Design review of a minibinder for halobacterial CutA

The target is the divalent-cation tolerance protein CutA from Halobacteria.

Target sequence: MPTVYVTVPTDAAEEIAATLVEERLAACVNAVDCHSTYRWDGRVETDTETILLVKTTDAGYDRLKARIEELHPYEVPCIERFDAADTLECFGSWIDDTVD

Starting binder sequence: SAREARLRRLERLIIKNLRKKGMLLEEGVEIDPKYANRFRISPEEVKRILREEGGIALYEYVKARSNLDDPEVRQALRELERMAEKYDRIRNQ

Predicted structure:
Amino acid sequence: MPTVYVTVPTDAAEEIAATLVEERLAACVNAVDCHSTYRWDGRVETDTETILLVKTTDAGYDRLKARIEELHPYEVPCIERFDAADTLECFGSWIDDTVD
Amino acid sequence: SAREARLRRLERLIIKNLRKKGMLLEEGVEIDPKYANRFRISPEEVKRILREEGGIALYEYVKARSNLDDPEVRQALRELERMAEKYDRIRNQ
Repeated sequence: MPTVYVTVPTDAAEEIAATLVEERLAACVNAVDCHSTYRWDGRVETDTETILLVKTTDAGYDRLKARIEELHPYEVPCIERFDAADTLECFGSWIDDTVD
Repeated sequence: SAREARLRRLERLIIKNLRKKGMLLEEGVEIDPKYANRFRISPEEVKRILREEGGIALYEYVKARSNLDDPEVRQALRELERMAEKYDRIRNQ
């Protein structure tokens, strides 16, 4: 059962999350504020951004990923897939029923 | 068109980002004193540069006029550069 990890500028987070759920690509989306540290233009920089944790199905993953790429304001976004080793049965069934 | 809709969405996000950082010039809007020394660009000029010259041109225009010692200005510029690159990718499709 995949969870997709994506970082977005905070100003884009709500619209992206709403779109993915409205289009039934995601069952639900958790948004978590974070601090990012990375090298940019010869400096170590710190930003604030938002992590989206997106619940979907194996069957829906490719469509979801493509849609996130479309919606994301960056050309090269951080998008990663994590697979749950175990999922509560009723939660997994709800995801399967909710995602097209 | 779907391409035009994607470009306008990015334009809107760019303006929203600049507004949040106190770098947008809007008629009748009071400037928070902590942003008093920031370069500000009007929404009309943002739209004109994006549509006529492209995303990277907007980034360079704002960067050249901004105080790079301010970490919040640097953050805004990094975000603008990333959005400008995508704007130009879509524009050139």

Every structure and every statement about binding here comes from computation, and none has been measured.

The E81A mutant is a better predicted binder than the starting design. In the binder's fourth helix, E81 only grazes target W40, whereas alanine rests against the ring, and binder E85 also comes into contact with target E75. A small nonpolar group plausibly suits tryptophan better than a carboxylate does, and shedding a negative charge may help on this acidic surface. This mutant becomes the parent sequence.

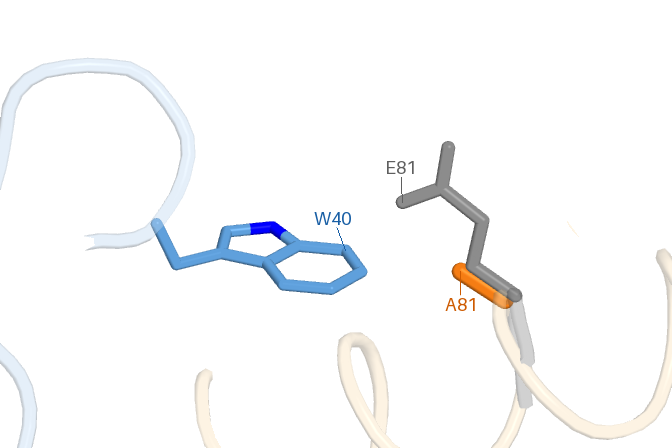
E81A beside target W40, with the old side chain in gray, the new one in orange and target residues in blue. Only one of the repeated predictions is pictured each time, with dashes for its possible hydrogen bonds; only those that persist from model to model count as bonds in the text.

With E79D+K86E, predicted affinity falls sharply, and the model finds no reliable way to dock the binder. In the parent, E79 hardly reaches target T48 and Y74, but K86 lies along the target's H72–E75 loop and hydrogen-bonds to the backbone of E69 and H72. Glutamate cannot donate those bonds and would sit near target E75. That makes K86E the likelier cause, though the two edits are not separated. Neither is kept.

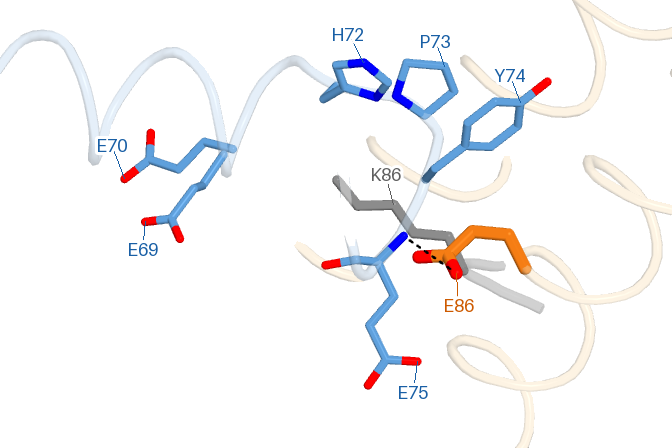
K86E with target E69, E70 and H72 through E75.

R74Q is expected to hurt. Binder R74, also in the fourth helix, forms a salt bridge with target E45 while sitting near the like-charged R43. Glutamine holds no lasting contact, and binder E85 loses touch with target E75. The salt bridge appears to be worth more than the repulsion costs, and arginine stays.

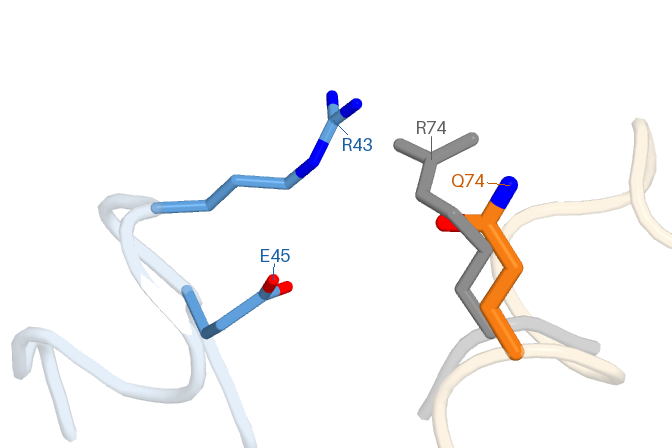
R74Q near target R43 and E45.

L10F leaves computed binding essentially unchanged. In the binder's first helix, L10 rests on target P73, and phenylalanine extends that contact to L71 and H72. Touching more of the target brings no evident gain here, so the parent keeps leucine.

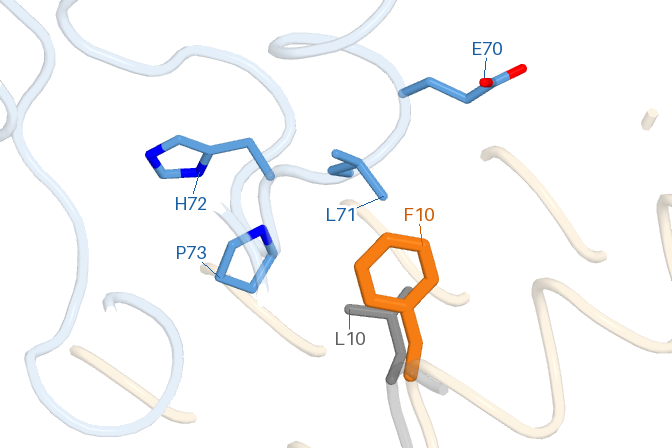
L10F beside target E70, L71, H72 and P73.

The L13Y+R89V mutant is more likely to bind, by the model. L13, in the first helix, contacts only target A12. Tyrosine keeps that contact, reaches P73 and hydrogen-bonds to E15, putting both its ring and its hydroxyl to use. Near the binder's C-terminus, V89 still touches target E75 but gives up the salt bridge that arginine made. Binder R9 also loses its backbone hydrogen bond to target L71, and binder K16 lets go of target D11. Tyrosine offers the more obvious explanation for the gain, but the credit belongs to the pair, and both edits enter the parent sequence.

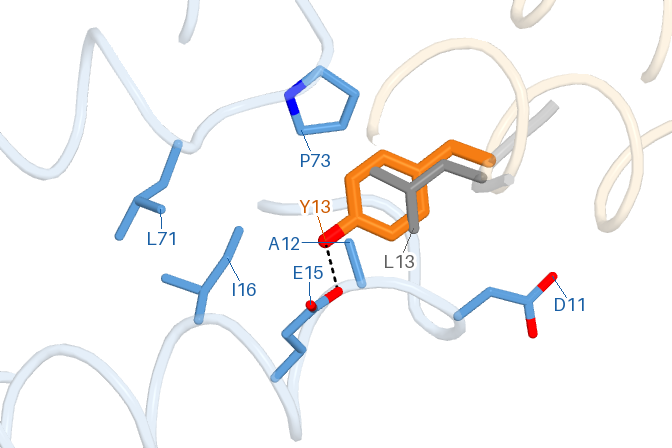
L13Y among target D11, A12, E15, I16, L71 and P73.

Computed binding goes down steeply for R78P, with no dependable pose remaining. Binder R78 lies against target Y38, W40 and E45, forms a salt bridge with E45, and hydrogen-bonds to Y38 and the T46 backbone. Proline can supply none of this polar chemistry and probably distorts the fourth helix as well. The edit is dropped.

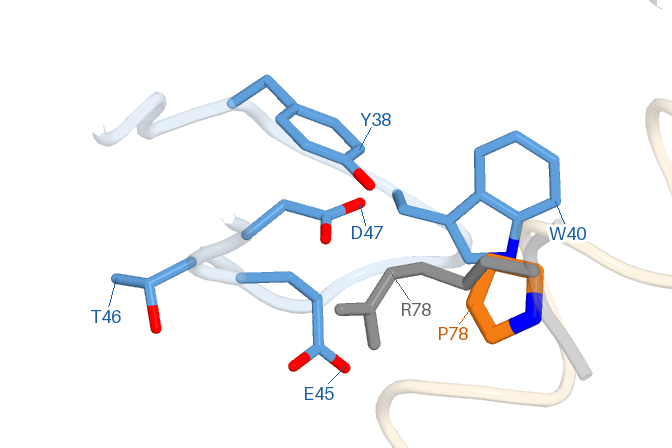
R78P laid onto the parent's pose, with target Y38, W40, E45, T46 and D47.

R78I+V89R gives a much poorer predicted binder. The binder shifts on the target, neither new side chain finds a stable contact, and binder E85 leaves target E75. Arginine at 89 was compatible with the interface in earlier designs, so suspicion falls mainly on position 78. Isoleucine is far easier than proline to fit in a helix, which suggests that this site needs arginine's reach and polar tip as well as an intact backbone. The parent is retained.

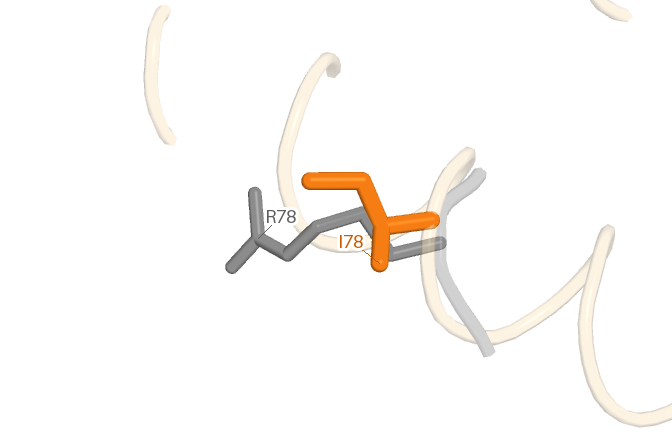
R78I with the parent binder laid onto the mutant's pose, where no target residue is near enough to be drawn.

For Q75A+A81R, predicted affinity holds about level. Binder Q75 hydrogen-bonds to target D47, which alanine merely brushes. R81 rests on target W40 as A81 did, and binder E79 gains contact with target Y74. Either both edits matter little or they offset each other. The result fits the idea that the earlier gain at 81 owes more to removing glutamate than to small size. Neither edit is carried forward.

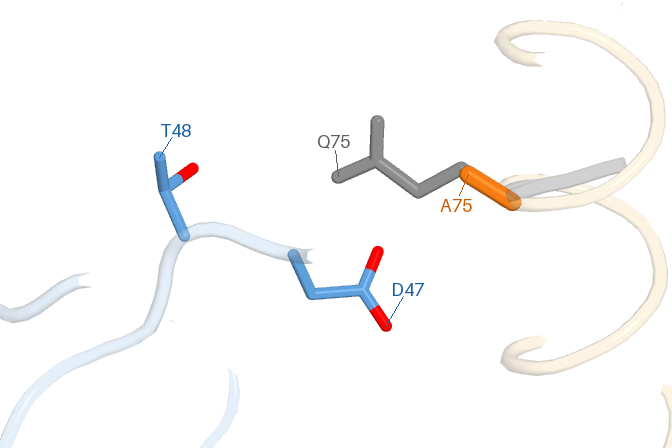
Q75A next to target D47 and T48.

Predicted affinity rises with E79R+Y87W. In the parent, binder E79 sits close to target D47, acid against acid. Arginine turns that into a salt bridge and adds a hydrogen bond to the T48 backbone. Elsewhere, binder K16 regains contact with target D11, and binder K86 forms a salt bridge with target E75. Position 87 makes no sustained target contact as either tyrosine or tryptophan. The charge reversal is thus the likelier source of the gain, although an indirect effect of W87 cannot be excluded. The parent sequence takes both edits.

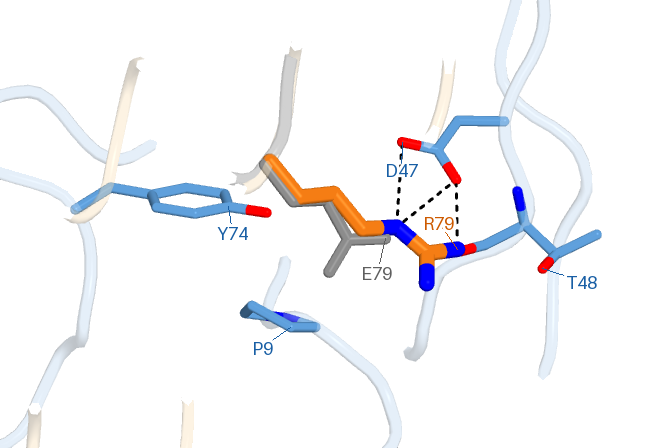
E79R with target P9, D47, T48 and Y74.

By the model, Y13M+R78K is less likely to bind. Methionine keeps the contact with target P73 but loses A12 and the hydrogen bond to E15. Lysine still lies on target Y38 and W40, yet lacks arginine's bonds to Y38, E45 and T46. Among other changes, binder K63 gains a salt bridge with target D41 while binder K86 loses its own with E75. Both edits remove polar contacts, so the blame cannot be assigned, but positive charge alone does not reproduce what R78 does. Both are discarded.

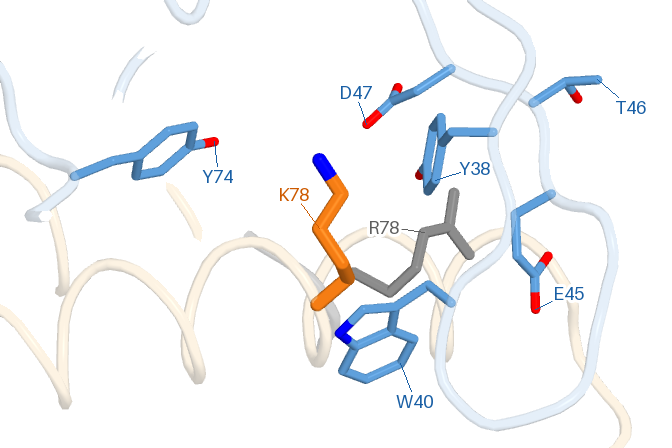
R78K among target Y38, W40, E45, T46, D47 and Y74.

K86H is a poorer predicted binder than the parent. Histidine stays against target P73, Y74 and E75 and hydrogen-bonds to the backbone of H72 and P73. It loses lysine's bond to the E69 backbone and the salt bridge with E75, and binder E85 also parts from that glutamate. A shorter, mostly neutral side chain seems only a partial substitute, so lysine remains.

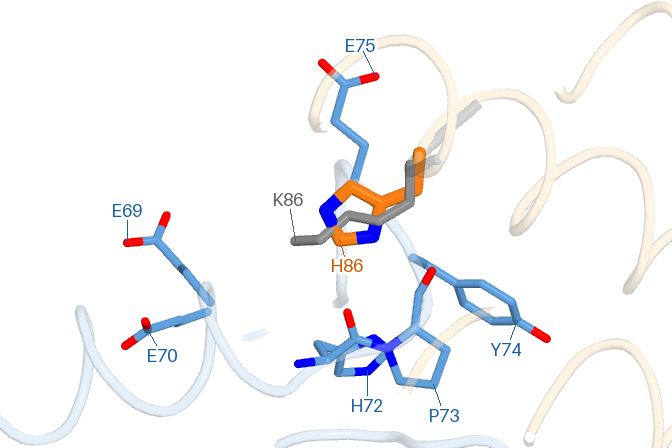
K86H against target E69, E70 and H72 through E75.

K16R+R82E is expected to hurt badly. R16 bonds to the target's D11 backbone and pairs with E15, while binder K20 loses its salt bridge with D11. In the fourth helix, E82 still touches target Y74 but cannot make arginine's hydrogen bond to the V76 backbone. Binder R78 also lies less closely on target E45, and new hydrogen bonds from binder Q75 and R79 do not make up the loss. Placing an acid near target E75 is the more plausible culprit, though it is not tested alone. The parent is unchanged.

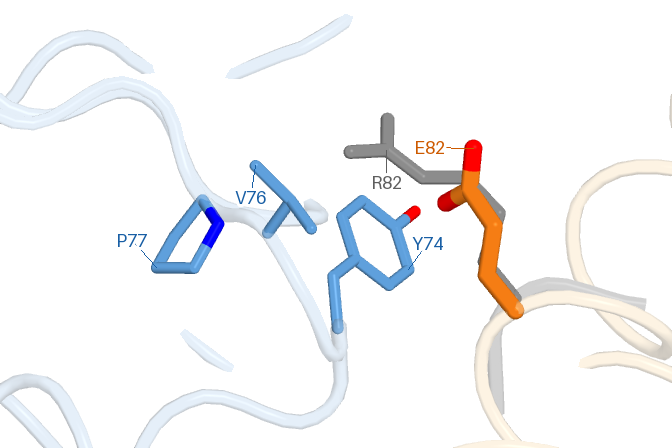
R82E beside target Y74, V76 and P77.

K86V sends computed binding far down. Valine touches target Y74 and E75 but loses P73, the backbone hydrogen bonds and the salt bridge. Binder R82 also releases the target's V76 backbone and binder V89 leaves E75, while binder R6 gains a bond to the target's E70 backbone. Together with the glutamate and histidine results, this points to a need for a long, positively charged hydrogen-bond donor at 86. Valine is not adopted.

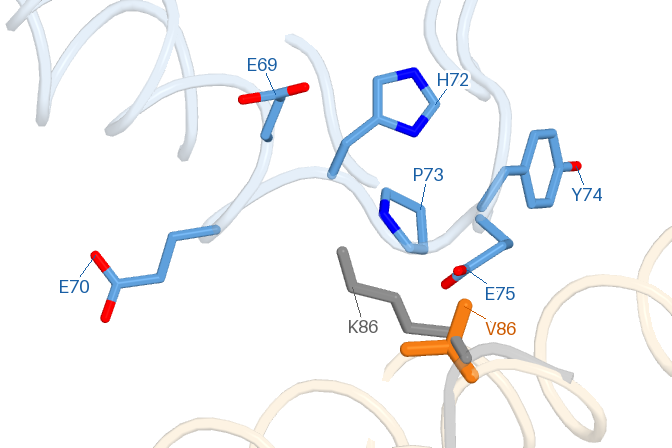
K86V with target E69, E70 and H72 through E75.

E85Q makes no appreciable difference to predicted affinity. Both side chains rest against target E75, so removing a negative charge does not help at every position, even beside a target acid. The parent keeps E85.

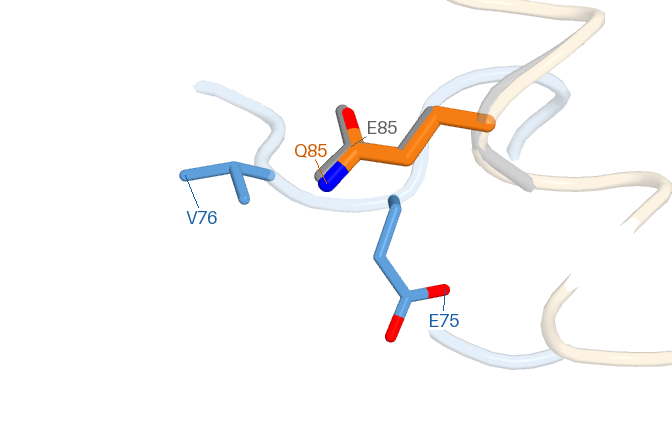
E85Q near target E75 and V76.

With Y13W+R74Q, computed binding goes down. Tryptophan preserves tyrosine's contacts with target A12 and P73 and the hydrogen bond to E15, and also reaches I16. Q74 loses the salt bridge and only skims target E45. Since R74Q alone was unfavorable in an earlier parent, it could account for this result, leaving the value of W13 unresolved. Neither edit is kept.

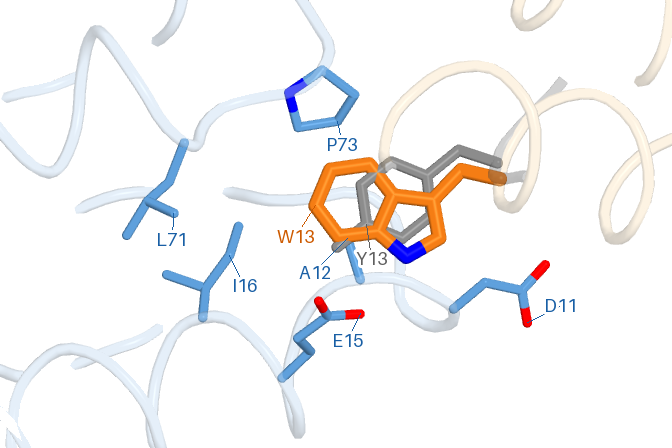
Y13W among target D11, A12, E15, I16, L71 and P73.

R9D is about as likely to bind as the parent, by the model. Binder R9 lies against target E15 and L71, close to the like-charged R67, whereas aspartate has no persistent contact. Lost packing and relieved repulsion may cancel, or this position may simply contribute little. R9 stays.

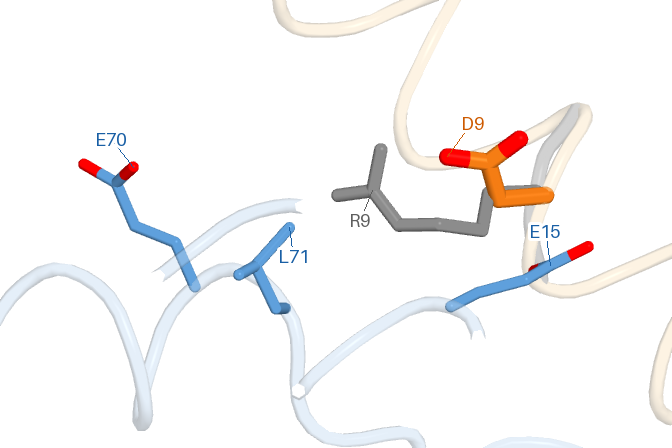
R9D near target E15, E70 and L71.

The best design overall carries L13Y+E79R+E81A+Y87W+R89V. It is a far better predicted binder than the starting design, and its interface is modelled with confidence.

Final binder sequence: SAREARLRRLERYIIKNLRKKGMLLEEGVEIDPKYANRFRISPEEVKRILREEGGIALYEYVKARSNLDDPEVRQALRRLARMAEKWDVIRNQ

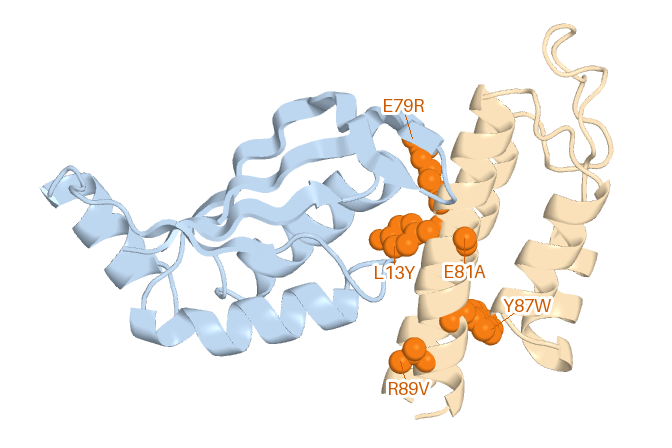
The final complex, with the target in pale blue, the binder in pale orange and side chains that differ from the start as orange spheres.

The predictions favor a binder whose fourth helix presents long, basic side chains to the target's acids and exposed backbone. The strongest cases are R78, across target Y38, W40 and E45, and K86, along the H72–E75 loop. R74 is favored opposite target E45, and paired edits support R79 at target D47 and R82 at target Y74 and V76. Alanine suits position 81 beside target W40. On the first helix, the favored design uses Y13 to span target A12 and P73 while bonding to E15. Binder positions 9, 10 and 85 tolerate the substitutions tried without gaining from them. The predictions argue against replacing R78 or K86, even with lysine and histidine respectively, and against neutralizing R74. Acids are best avoided at 81 and, on the evidence of paired edits, at 79, 82 and 86.